# Substitutions in an antibody Fv designed against HP0268

The target is an HP0268 domain-containing protein from Helicobacter, possibly a single domain of it: MDIKLAREHINQKPVKIAIKKLEEMLEAKKTDIFYCDKENSHKEITNLIEYFAKKGKHAYCREVRYGLDEGDYMYEIHIM

The starting design is an antibody Fv: VH: EVQLVESGGGLVQPGGSLRLSCAASGFIFRYGYIHWVRQAPGKGLEWVGWINQREGSADYADSVKGRFTISADTSKNTAYLQMNSLRAEDTAVYYCARGRFFFAYWGQGTLVTVSS VL: DIQMTQSPSSLSASVGDRVTITCRASQDIYDLLAWYQQKPGKAPKLLIYSGDTLASGVPSRFSGSGSGTDFTLTISSLQPEDFATYYCQQSDGDTVTFGQGTKVEIK

Modelled complex:
């Protein structure tokens, strides 16, 4: 199962990564907060949440704005 | 438009300290990642470290761990590289770059020379 | 640490030649690889990300291929403005590492 990480610029494609690989990178870099692209479907976000739930962790998701236009948002994910 | 501007480079003696700044604009600084990458004269690129501005967490290459500290001030949209116990091999152009995995945005670089 | 080995270290080619630069990772890095171009006195410029994706504004004569451990940057028809040093970079491990660089000289 894959997830799209937030793009660095509107003209770039989001990086797609396996959720297992993302988990490994979060552990290696000792980070609990990351950003997912707006193009992730509801199902893709749900899969992410369920993946961490099976590991006994809670993935909290909220929209954050990085610009003034309505389309300038991404998902902040906090793993607890 | 994303812009990164380094400053604070100069001549410093071995054992000295220097703080570099990376002023950022064109994106919401708090939700980003800043890397420092250096290049010794005539040599290749070497990653120095990075910071996750939201968490304030940073990590470093082994060659600088314990001597360099990366920090960020989100109220000033600026990342910092504090360099302590400088050595001749730290002589390089220092770039800041923005990105999670790949660096589309780089500053112009600032030269640090460590010499007696 | 993940070592990135570029080949060749330098090359000379004529305008119009097809140029191929390779990069080998010491372990599987999936597609977490980028290629950069650097001209003297300038910051590196991103050419290719995610192994094969052309960055915005980069001419289509540049292409990337490969996954896992073996990656290739190709310039299909070398132009005078392509005189530069090229670097690969991985972001899979705990740290970021660059290849040692490949200097391309135009005959």
């Amino acid at each position: 199962m894959d997830i799209k990480l937030a793009r660095e610029h509107i003209n770039q494609k989001p990086v797609k990564i396996a959720i297992k690989k993302l988990e490994e990178m979060l552990e290696a870099k000792k980070t609990d907060i990351f950003y997912c692209d707006k193009e992730n479907s509801h199902k893709e976000i749900t899969n992410l949440i369920e993946y961490f739930a099976k590991k006994g962790k809670h993935a909290y998701c909220r929209e954050v704005r990085y610009g003034l236009d309505e389309g300038d948002y991404m998902y902040e994910i906090h793993i607890m | 438009e994303v812009q990164l501007v380094e400053s604070g480079g100069g001549l410093v003696q071995p054992g000295g300290s220097l703080r570099l700044s990376c002023a950022a604009s064109g994106f919401i600084f708090r939700y980003g990642y800043i890397h420092w990458v250096r290049q010794a004269p005539g040599k290749g690129l070497e990653w120095v470290g990075w910071i996750n501005q939201r968490e304030g967490s940073a990590d470093y290459a082994d060659s600088v761990k314990g001597r360099f500290t990366i920090s960020a001030d989100t109220s000033k949209n600026t990342a910092y590289l504090q360099m302590n116990s400088l050595r001749a091999e730290d002589t390089a152009v220092y770039y800041c770059a923005r990105g999670r995995f790949f660096f589309a945005y780089w500053g112009q670089g600032t030269l640090v020379t460590v010499s007696s | 640490d993940i070592q990135m080995t570029q080949s060749p270290s330098s090359l000379s080619a004529s305008v119009g030649d097809r140029v191929t630069i390779t990069c080998r990772a010491s372990q599987d890095i999936y597609d977490l690889l980028a290629w950069y171009q650097q001209k003297p006195g300038k910051a590196p410029k991103l050419l290719i990300y995610s192994g094969d994706t052309l960055a915005s504004g980069v001419p289509s004569r540049f292409s990337g291929s490969g996954s896992g451990t073996d990656f290739t940057l190709t310039i299909s028809s070398l132009q005078p403005e392509d005189f530069a040093t090229y670097y690969c970079q991985q972001s899979d491990g705990d740290t970021v590492t660059f290849g040692q660089g490949t200097k391309v000289e135009i005959k």

Antibody residues carry the prefix H: (heavy) or L: (light) and are numbered sequentially along each chain; unprefixed residues belong to the target. Every structure and effect described here is predicted, and none is measured.

The site spans loops, helix and strands. CDR-H3 meets loop residues Leu5, Glu8, His9 and Val15, along with helical Met25. CDR-H1 and CDR-H2 lie against strands bearing Ile33, Tyr35 and Glu76, while the light chain reaches Gln12, Lys13 and Lys21. Each candidate is made from, and compared with, the best design so far, called the parent.

## Leucine in place of L:Thr95

Once leucine replaces L:Thr95, binding is expected to stay level with the parent's. Neither side chain makes a lasting target contact from this CDR-L3 position, so the added hydrophobicity probably goes unused. The parent is kept.

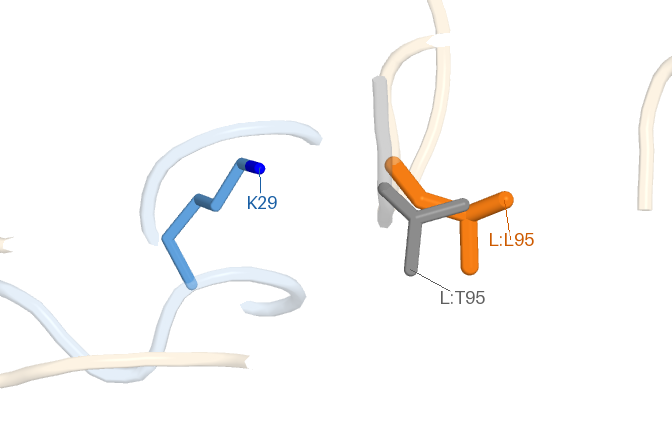
Leucine in place of L:Thr95 near Lys29, with the old side chain gray, the new one orange and target residues blue. Dashes in these pictures mark polar contacts in a single prediction; some don't hold up in repeat predictions, and the text doesn't count them.

## Glutamine in place of H:Asn52

The glutamine candidate, set against the parent, is a far stronger predicted binder. In CDR-H2, asparagine only grazes Thr31 and Ile33, whereas glutamine hydrogen-bonds to the Ile33 backbone. H:Asp59 also gains a salt bridge to Lys29. The extra methylene may let the amide reach the strand with the loop more comfortably seated. This candidate becomes the parent.

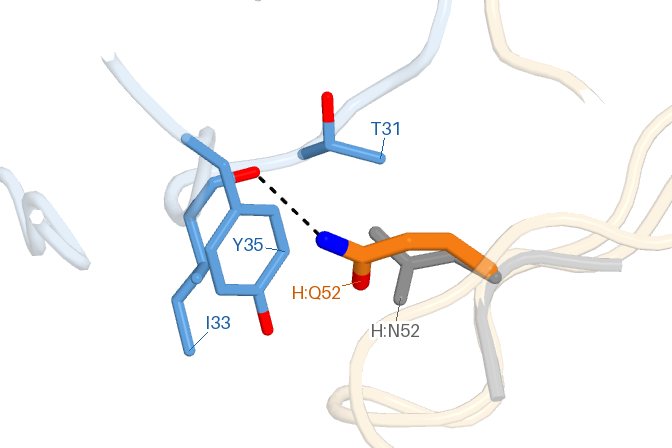
Glutamine in place of H:Asn52, with Thr31, Ile33 and Tyr35.

## Glycine in place of H:Tyr31, lysine in place of H:Arg98, histidine in place of L:Asp94

With these three substitutions, predicted binding falls sharply. In the parent, H:Tyr31 rests on Tyr35, Val64 and Met74, H:Arg98 forms a salt bridge and a hydrogen bond with Glu8, and the L:Asp94 backbone bonds to Lys29. The candidate cannot be placed reliably on the target. Removing the aromatic ring is a plausible cause, but the three effects cannot be separated. The parent stays.

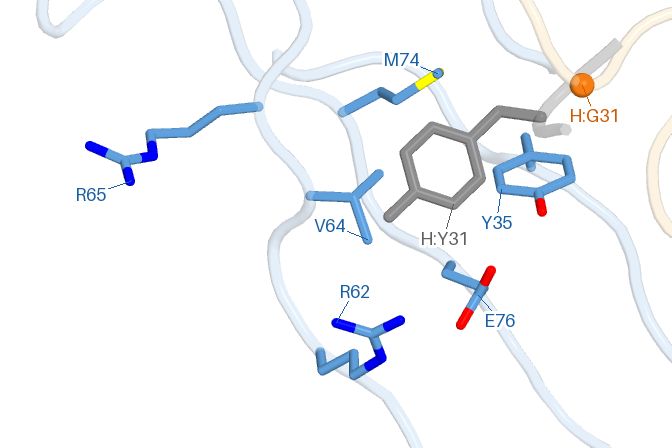
Glycine in place of H:Tyr31, with Tyr35, Val64 and Met74.

## Leucine in place of H:Arg54

Under this substitution, modelled binding is much worse. Leucine preserves arginine's packing against Ile33 but cannot form its salt bridge to Glu76, and neighboring H:Glu55 stops packing against Asp32. The charge pair appears to be worth more than any repulsion from nearby Arg62. Arginine is retained.

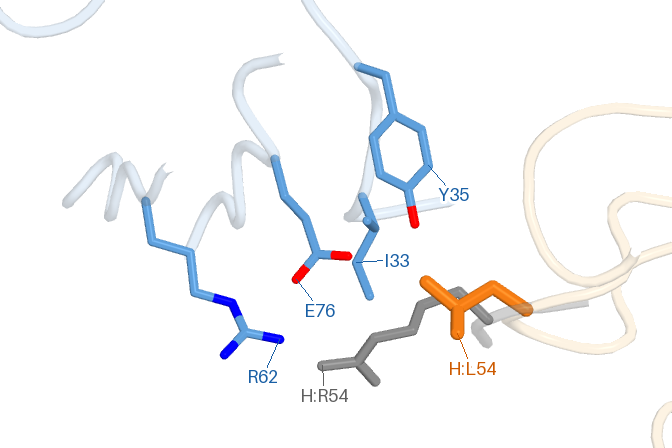
Leucine in place of H:Arg54, with Ile33, Arg62 and Glu76.

## Leucine in place of H:Phe101

Given leucine at this CDR-H3 position, the candidate is expected to surpass the parent. Phenylalanine touches Leu5, Val15 and Met25. Leucine keeps Leu5 and Met25, and framework residue L:Tyr49 now settles against Val15. A smaller side chain that is still strongly hydrophobic may fit this patch better. Leucine is carried forward.

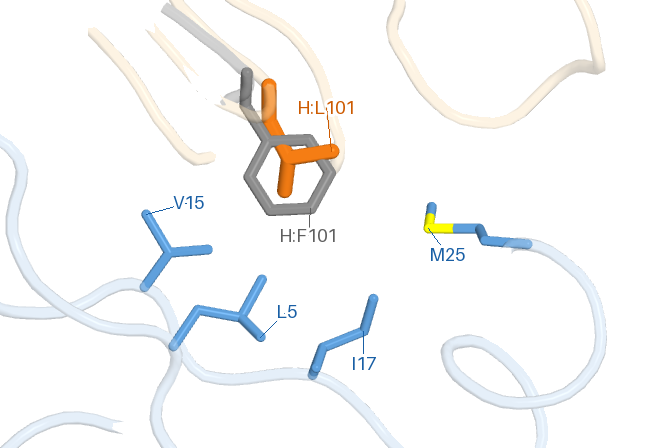
Leucine in place of H:Phe101, with Leu5, Val15 and Met25.

## Asparagine in place of H:Arg54, threonine in place of H:Tyr105, isoleucine in place of L:Asp92

Once all three are made, binding is expected to decrease greatly. H:Asn54 hydrogen-bonds to Tyr35 and Glu76, H:Thr105 bonds to His9 where tyrosine packs, and L:Ile92 lies against Lys21 and Met25. However, the salt bridges from H:54 to Glu76, L:92 to Lys21 and H:Arg98 to Glu8 all disappear. Neutral contacts seem a poor exchange for these charge pairs, though no single substitution can be blamed. The parent is unchanged.

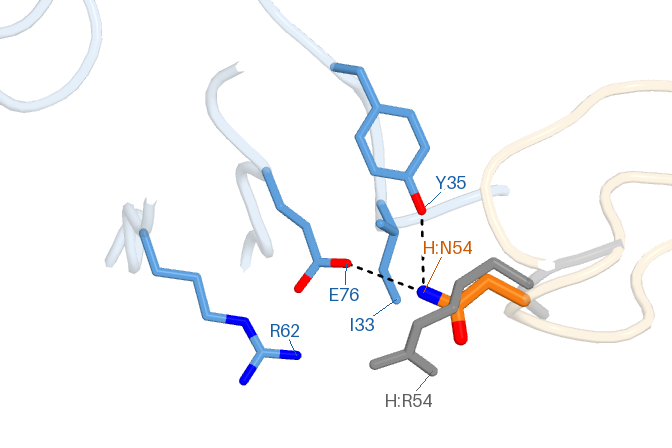
Asparagine in place of H:Arg54, with Tyr35 and Glu76.

## Threonine in place of H:Leu101

The threonine candidate is a much weaker predicted binder than the parent. Packing against Leu5 and Met25 gives way to a backbone hydrogen bond with Glu8. The H:Arg98 and H:Asp59 salt bridges are lost, as is the contact of L:Tyr49 with Val15. Threonine is probably too short and polar for a patch that accepts phenylalanine and prefers leucine. Leucine stays.

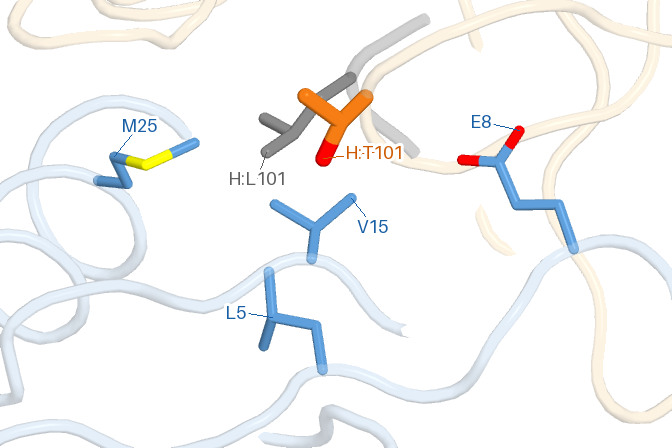
Threonine in place of H:Leu101, with Leu5, Glu8 and Met25.

## Asparagine in place of H:Gln52

With asparagine restored, predicted binding drops steeply. In this model the shorter amide also bonds to the Ile33 backbone, so that bond alone cannot explain glutamine's advantage. The salt bridge from H:Asp59 to Lys29 is lost, hinting that side-chain length affects how the loop sits. Glutamine is kept.

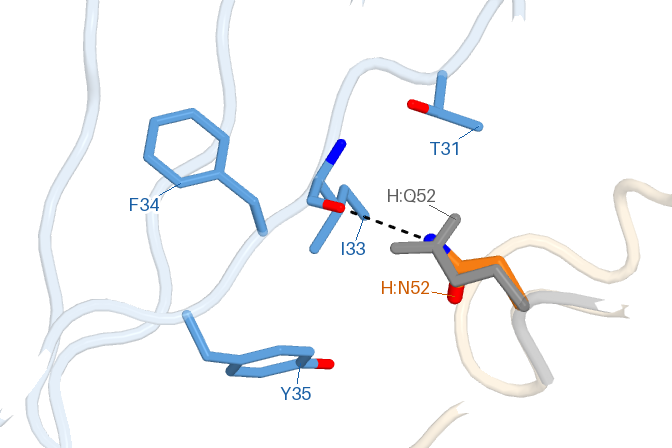
Asparagine in place of H:Gln52, with Thr31, Ile33 and Tyr35.

## Asparagine in place of H:Gly99

Under this CDR-H3 substitution, computed binding is far worse. Glycine hardly reaches Glu8, while asparagine packs against it and forms a hydrogen bond. Yet the H:Arg100 backbone loses its own bond to Glu8, and H:Tyr105 leaves His9. A side chain here may crowd the loop or deny it a conformation that glycine allows. Glycine remains.

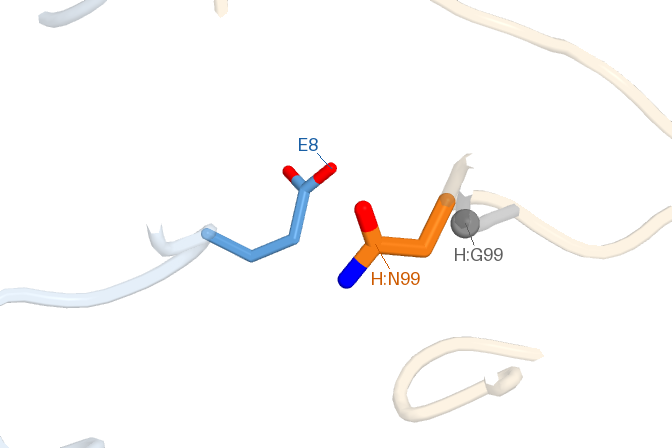
Asparagine in place of H:Gly99, with Glu8.

## Tyrosine in place of H:Phe102, phenylalanine in place of L:Tyr49, histidine in place of L:Asp94

Given these three, the candidate is expected to fall well short of the parent. Both new rings at H:102 and L:49 still touch Val15, adding Glu8 and Gln12 respectively. Without a hydroxyl, L:Phe49 loses the hydrogen bond to the Lys13 backbone. L:His94 packs against Ala28 instead of bonding to Lys29, and the H:Asp59 salt bridge goes too. The polar losses may matter, but individual shares are unknown. The parent stands.

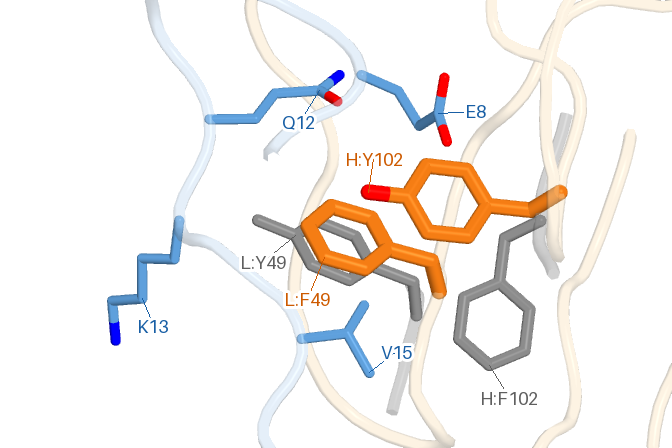
Phenylalanine in place of L:Tyr49 and tyrosine in place of H:Phe102, with Glu8, Gln12, Lys13 and Val15.

## Threonine in place of L:Ser50

Once threonine occupies this CDR-L2 position, binding is expected to remain about the same. Its extra methyl group turns a glancing touch on Val15 into packing, perhaps adding little because H:Phe102 and L:Tyr49 already cover that residue. Serine is retained.

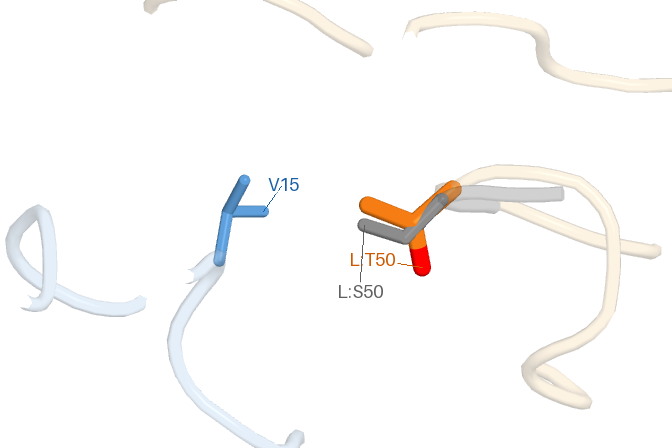
Threonine in place of L:Ser50, with Val15.

## Aspartate in place of H:Glu55

The aspartate candidate, set against the parent, is an equivalent predicted binder. Glutamate lies along Thr31, Asp32 and Ile33 and bonds to the backbone of the last two. Aspartate bonds only to Thr31, as H:Gln52 now does too, while H:Asp59 and L:Asp94 lose their bonds to Lys29. Relief from the like charge of Asp32 may offset these losses. Glutamate stays.

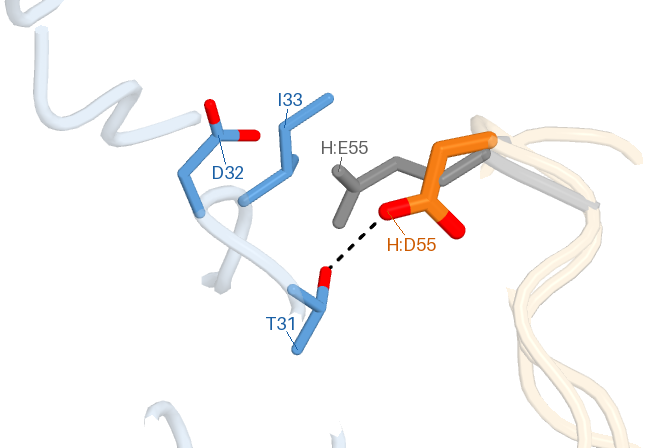
Aspartate in place of H:Glu55, with Thr31, Asp32 and Ile33.

## Leucine in place of H:Gly99

With leucine here, predicted binding falls greatly. No dependable model of the complex emerges, so new contacts cannot be assessed. Since polar and nonpolar side chains both fare badly beside Glu8, the position probably needs glycine's small size or flexibility. The parent is kept.

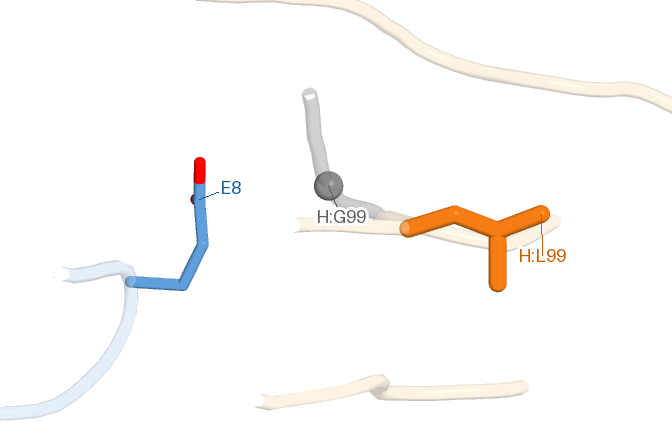
Leucine in place of H:Gly99 near Glu8, with the candidate overlaid on the parent's pose.

## Tryptophan in place of H:Arg100

Under this substitution, modelled binding is essentially unaffected. Tryptophan keeps the backbone bond to Glu8 and adds packing against Leu5, Leu22, Leu26, Lys29 and Phe34. Meanwhile, H:Gln52 loses its bond to the Ile33 backbone, H:Tyr33 gains one, and H:Glu55 loses its bond to the Asp32 backbone. Burying the indole may be offset by this disturbance of CDR-H2. Arginine remains.

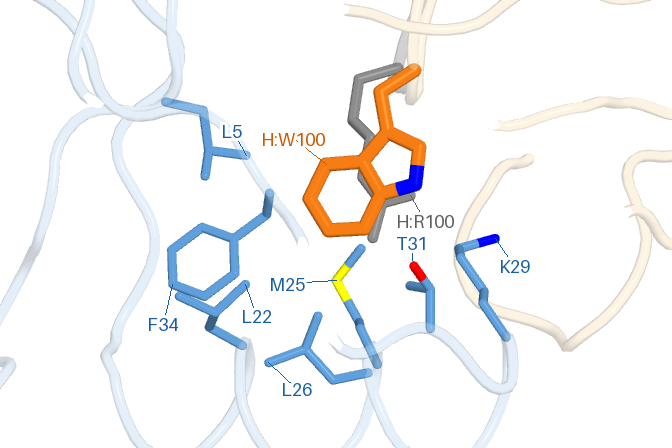
Tryptophan in place of H:Arg100, with Leu5, Leu22, Leu26, Lys29 and Phe34.

## Tryptophan in place of H:Tyr31, glycine in place of H:Asp59, leucine in place of L:Tyr49

Given this combination, the candidate is expected to bind far more weakly than the parent. It enlarges the ring lying on Tyr35, Val64 and Met74, removes the acid paired with Lys29, and deletes the hydroxyl available to the Lys13 backbone. The binding pose is too uncertain to show which matters most. None is carried forward.

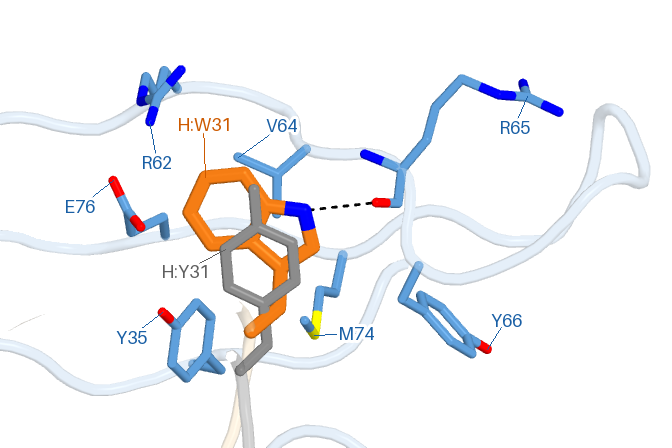
Tryptophan in place of H:Tyr31, with Tyr35, Val64 and Met74.

## Aspartate in place of H:Gly26, tyrosine in place of H:Ala104, threonine in place of L:Ser91

Once these three are introduced, binding is expected to increase. H:Asp26 has no steady contact, and L:Thr91, like serine, only brushes Met25. Where alanine scarcely reaches Gln12, H:Tyr104 packs against both His9 and Gln12. H:Arg100 gains a salt bridge to Glu8 and contact with Tyr35, H:Tyr33 moves from Tyr35 to Lys29, and the H:Asp59 salt bridge is lost. The new ring is a plausible contributor, but is not tested alone. This candidate becomes the parent.

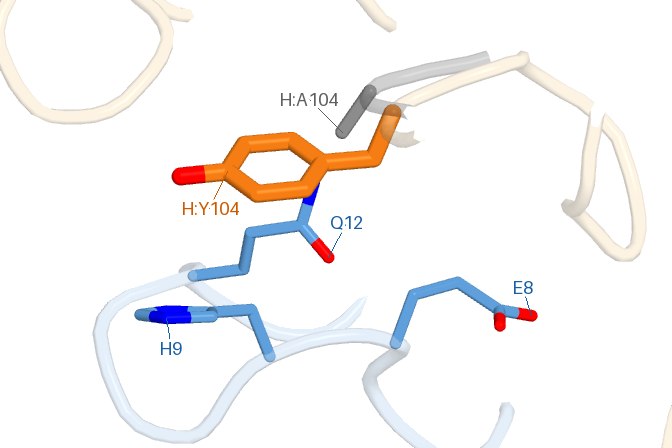
Tyrosine in place of H:Ala104, with Glu8, His9 and Gln12.

## Valine in place of L:Asp94

The valine candidate is predicted to bind about as well as the parent. Aspartate packs against Ala28 and Lys29, valine against Lys29 only. New hydrogen bonds to Lys29 and Lys21 form elsewhere, while L:Tyr30 and L:Leu32 leave Lys21. These changes appear to balance, suggesting that the charge is dispensable. The parent stays.

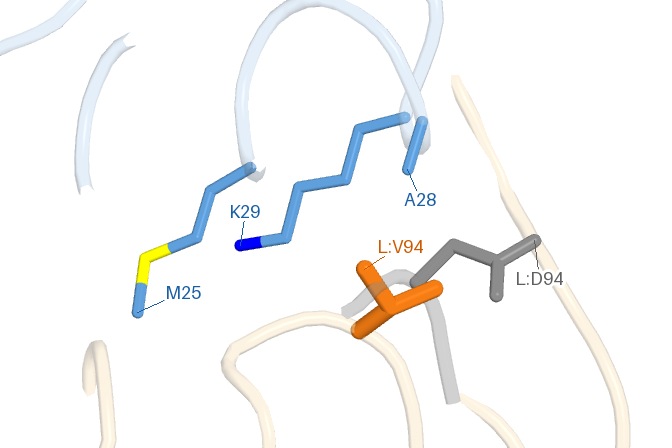
Valine in place of L:Asp94, with Met25, Ala28 and Lys29.

## The resulting design

The best design carries H:Asp26, H:Gln52, H:Leu101, H:Tyr104 and L:Thr91. Its interface is modelled with confidence, and it is predicted to bind far better than the starting Fv.

Its sequence is: VH: EVQLVESGGGLVQPGGSLRLSCAASDFIFRYGYIHWVRQAPGKGLEWVGWIQQREGSADYADSVKGRFTISADTSKNTAYLQMNSLRAEDTAVYYCARGRLFFYYWGQGTLVTVSS VL: DIQMTQSPSSLSASVGDRVTITCRASQDIYDLLAWYQQKPGKAPKLLIYSGDTLASGVPSRFSGSGSGTDFTLTISSLQPEDFATYYCQQTDGDTVTFGQGTKVEIK

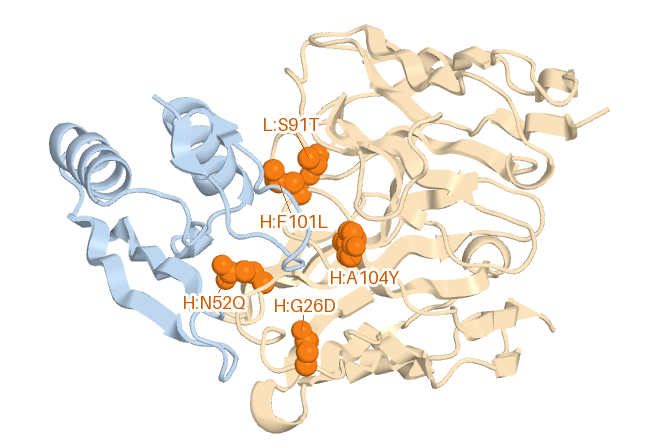
The whole complex, with the target pale blue, the binder pale orange and side chains that differ from the start as orange spheres.

## What the predictions favor

Along the strands, the predictions favor glutamine at H:52 beside the Ile33 backbone and a positive charge at H:54 for Glu76. In CDR-H3, they favor glycine at H:99 and a medium-sized hydrophobic residue, leucine, at H:101 against Leu5 and Met25.

Other preferences rest on combined substitutions and are less certain: tyrosines at H:31 for Tyr35 and Met74, at H:104 and H:105 for His9, and at L:49 for Lys13 and Val15. The same holds for H:Phe102 on Val15, H:Arg98 paired with Glu8, and L:Asp92 paired with Lys21.

Positions H:55, H:100, L:50, L:94 and L:95 each tolerate an alternative without predicted gain, and the H:Asp59 salt bridge appears dispensable. The changes to avoid are adding a side chain at H:99, shortening H:52, removing the charge at H:54, and placing a small polar residue at H:101. Added contacts alone are a poor guide, because they can displace those of neighboring residues.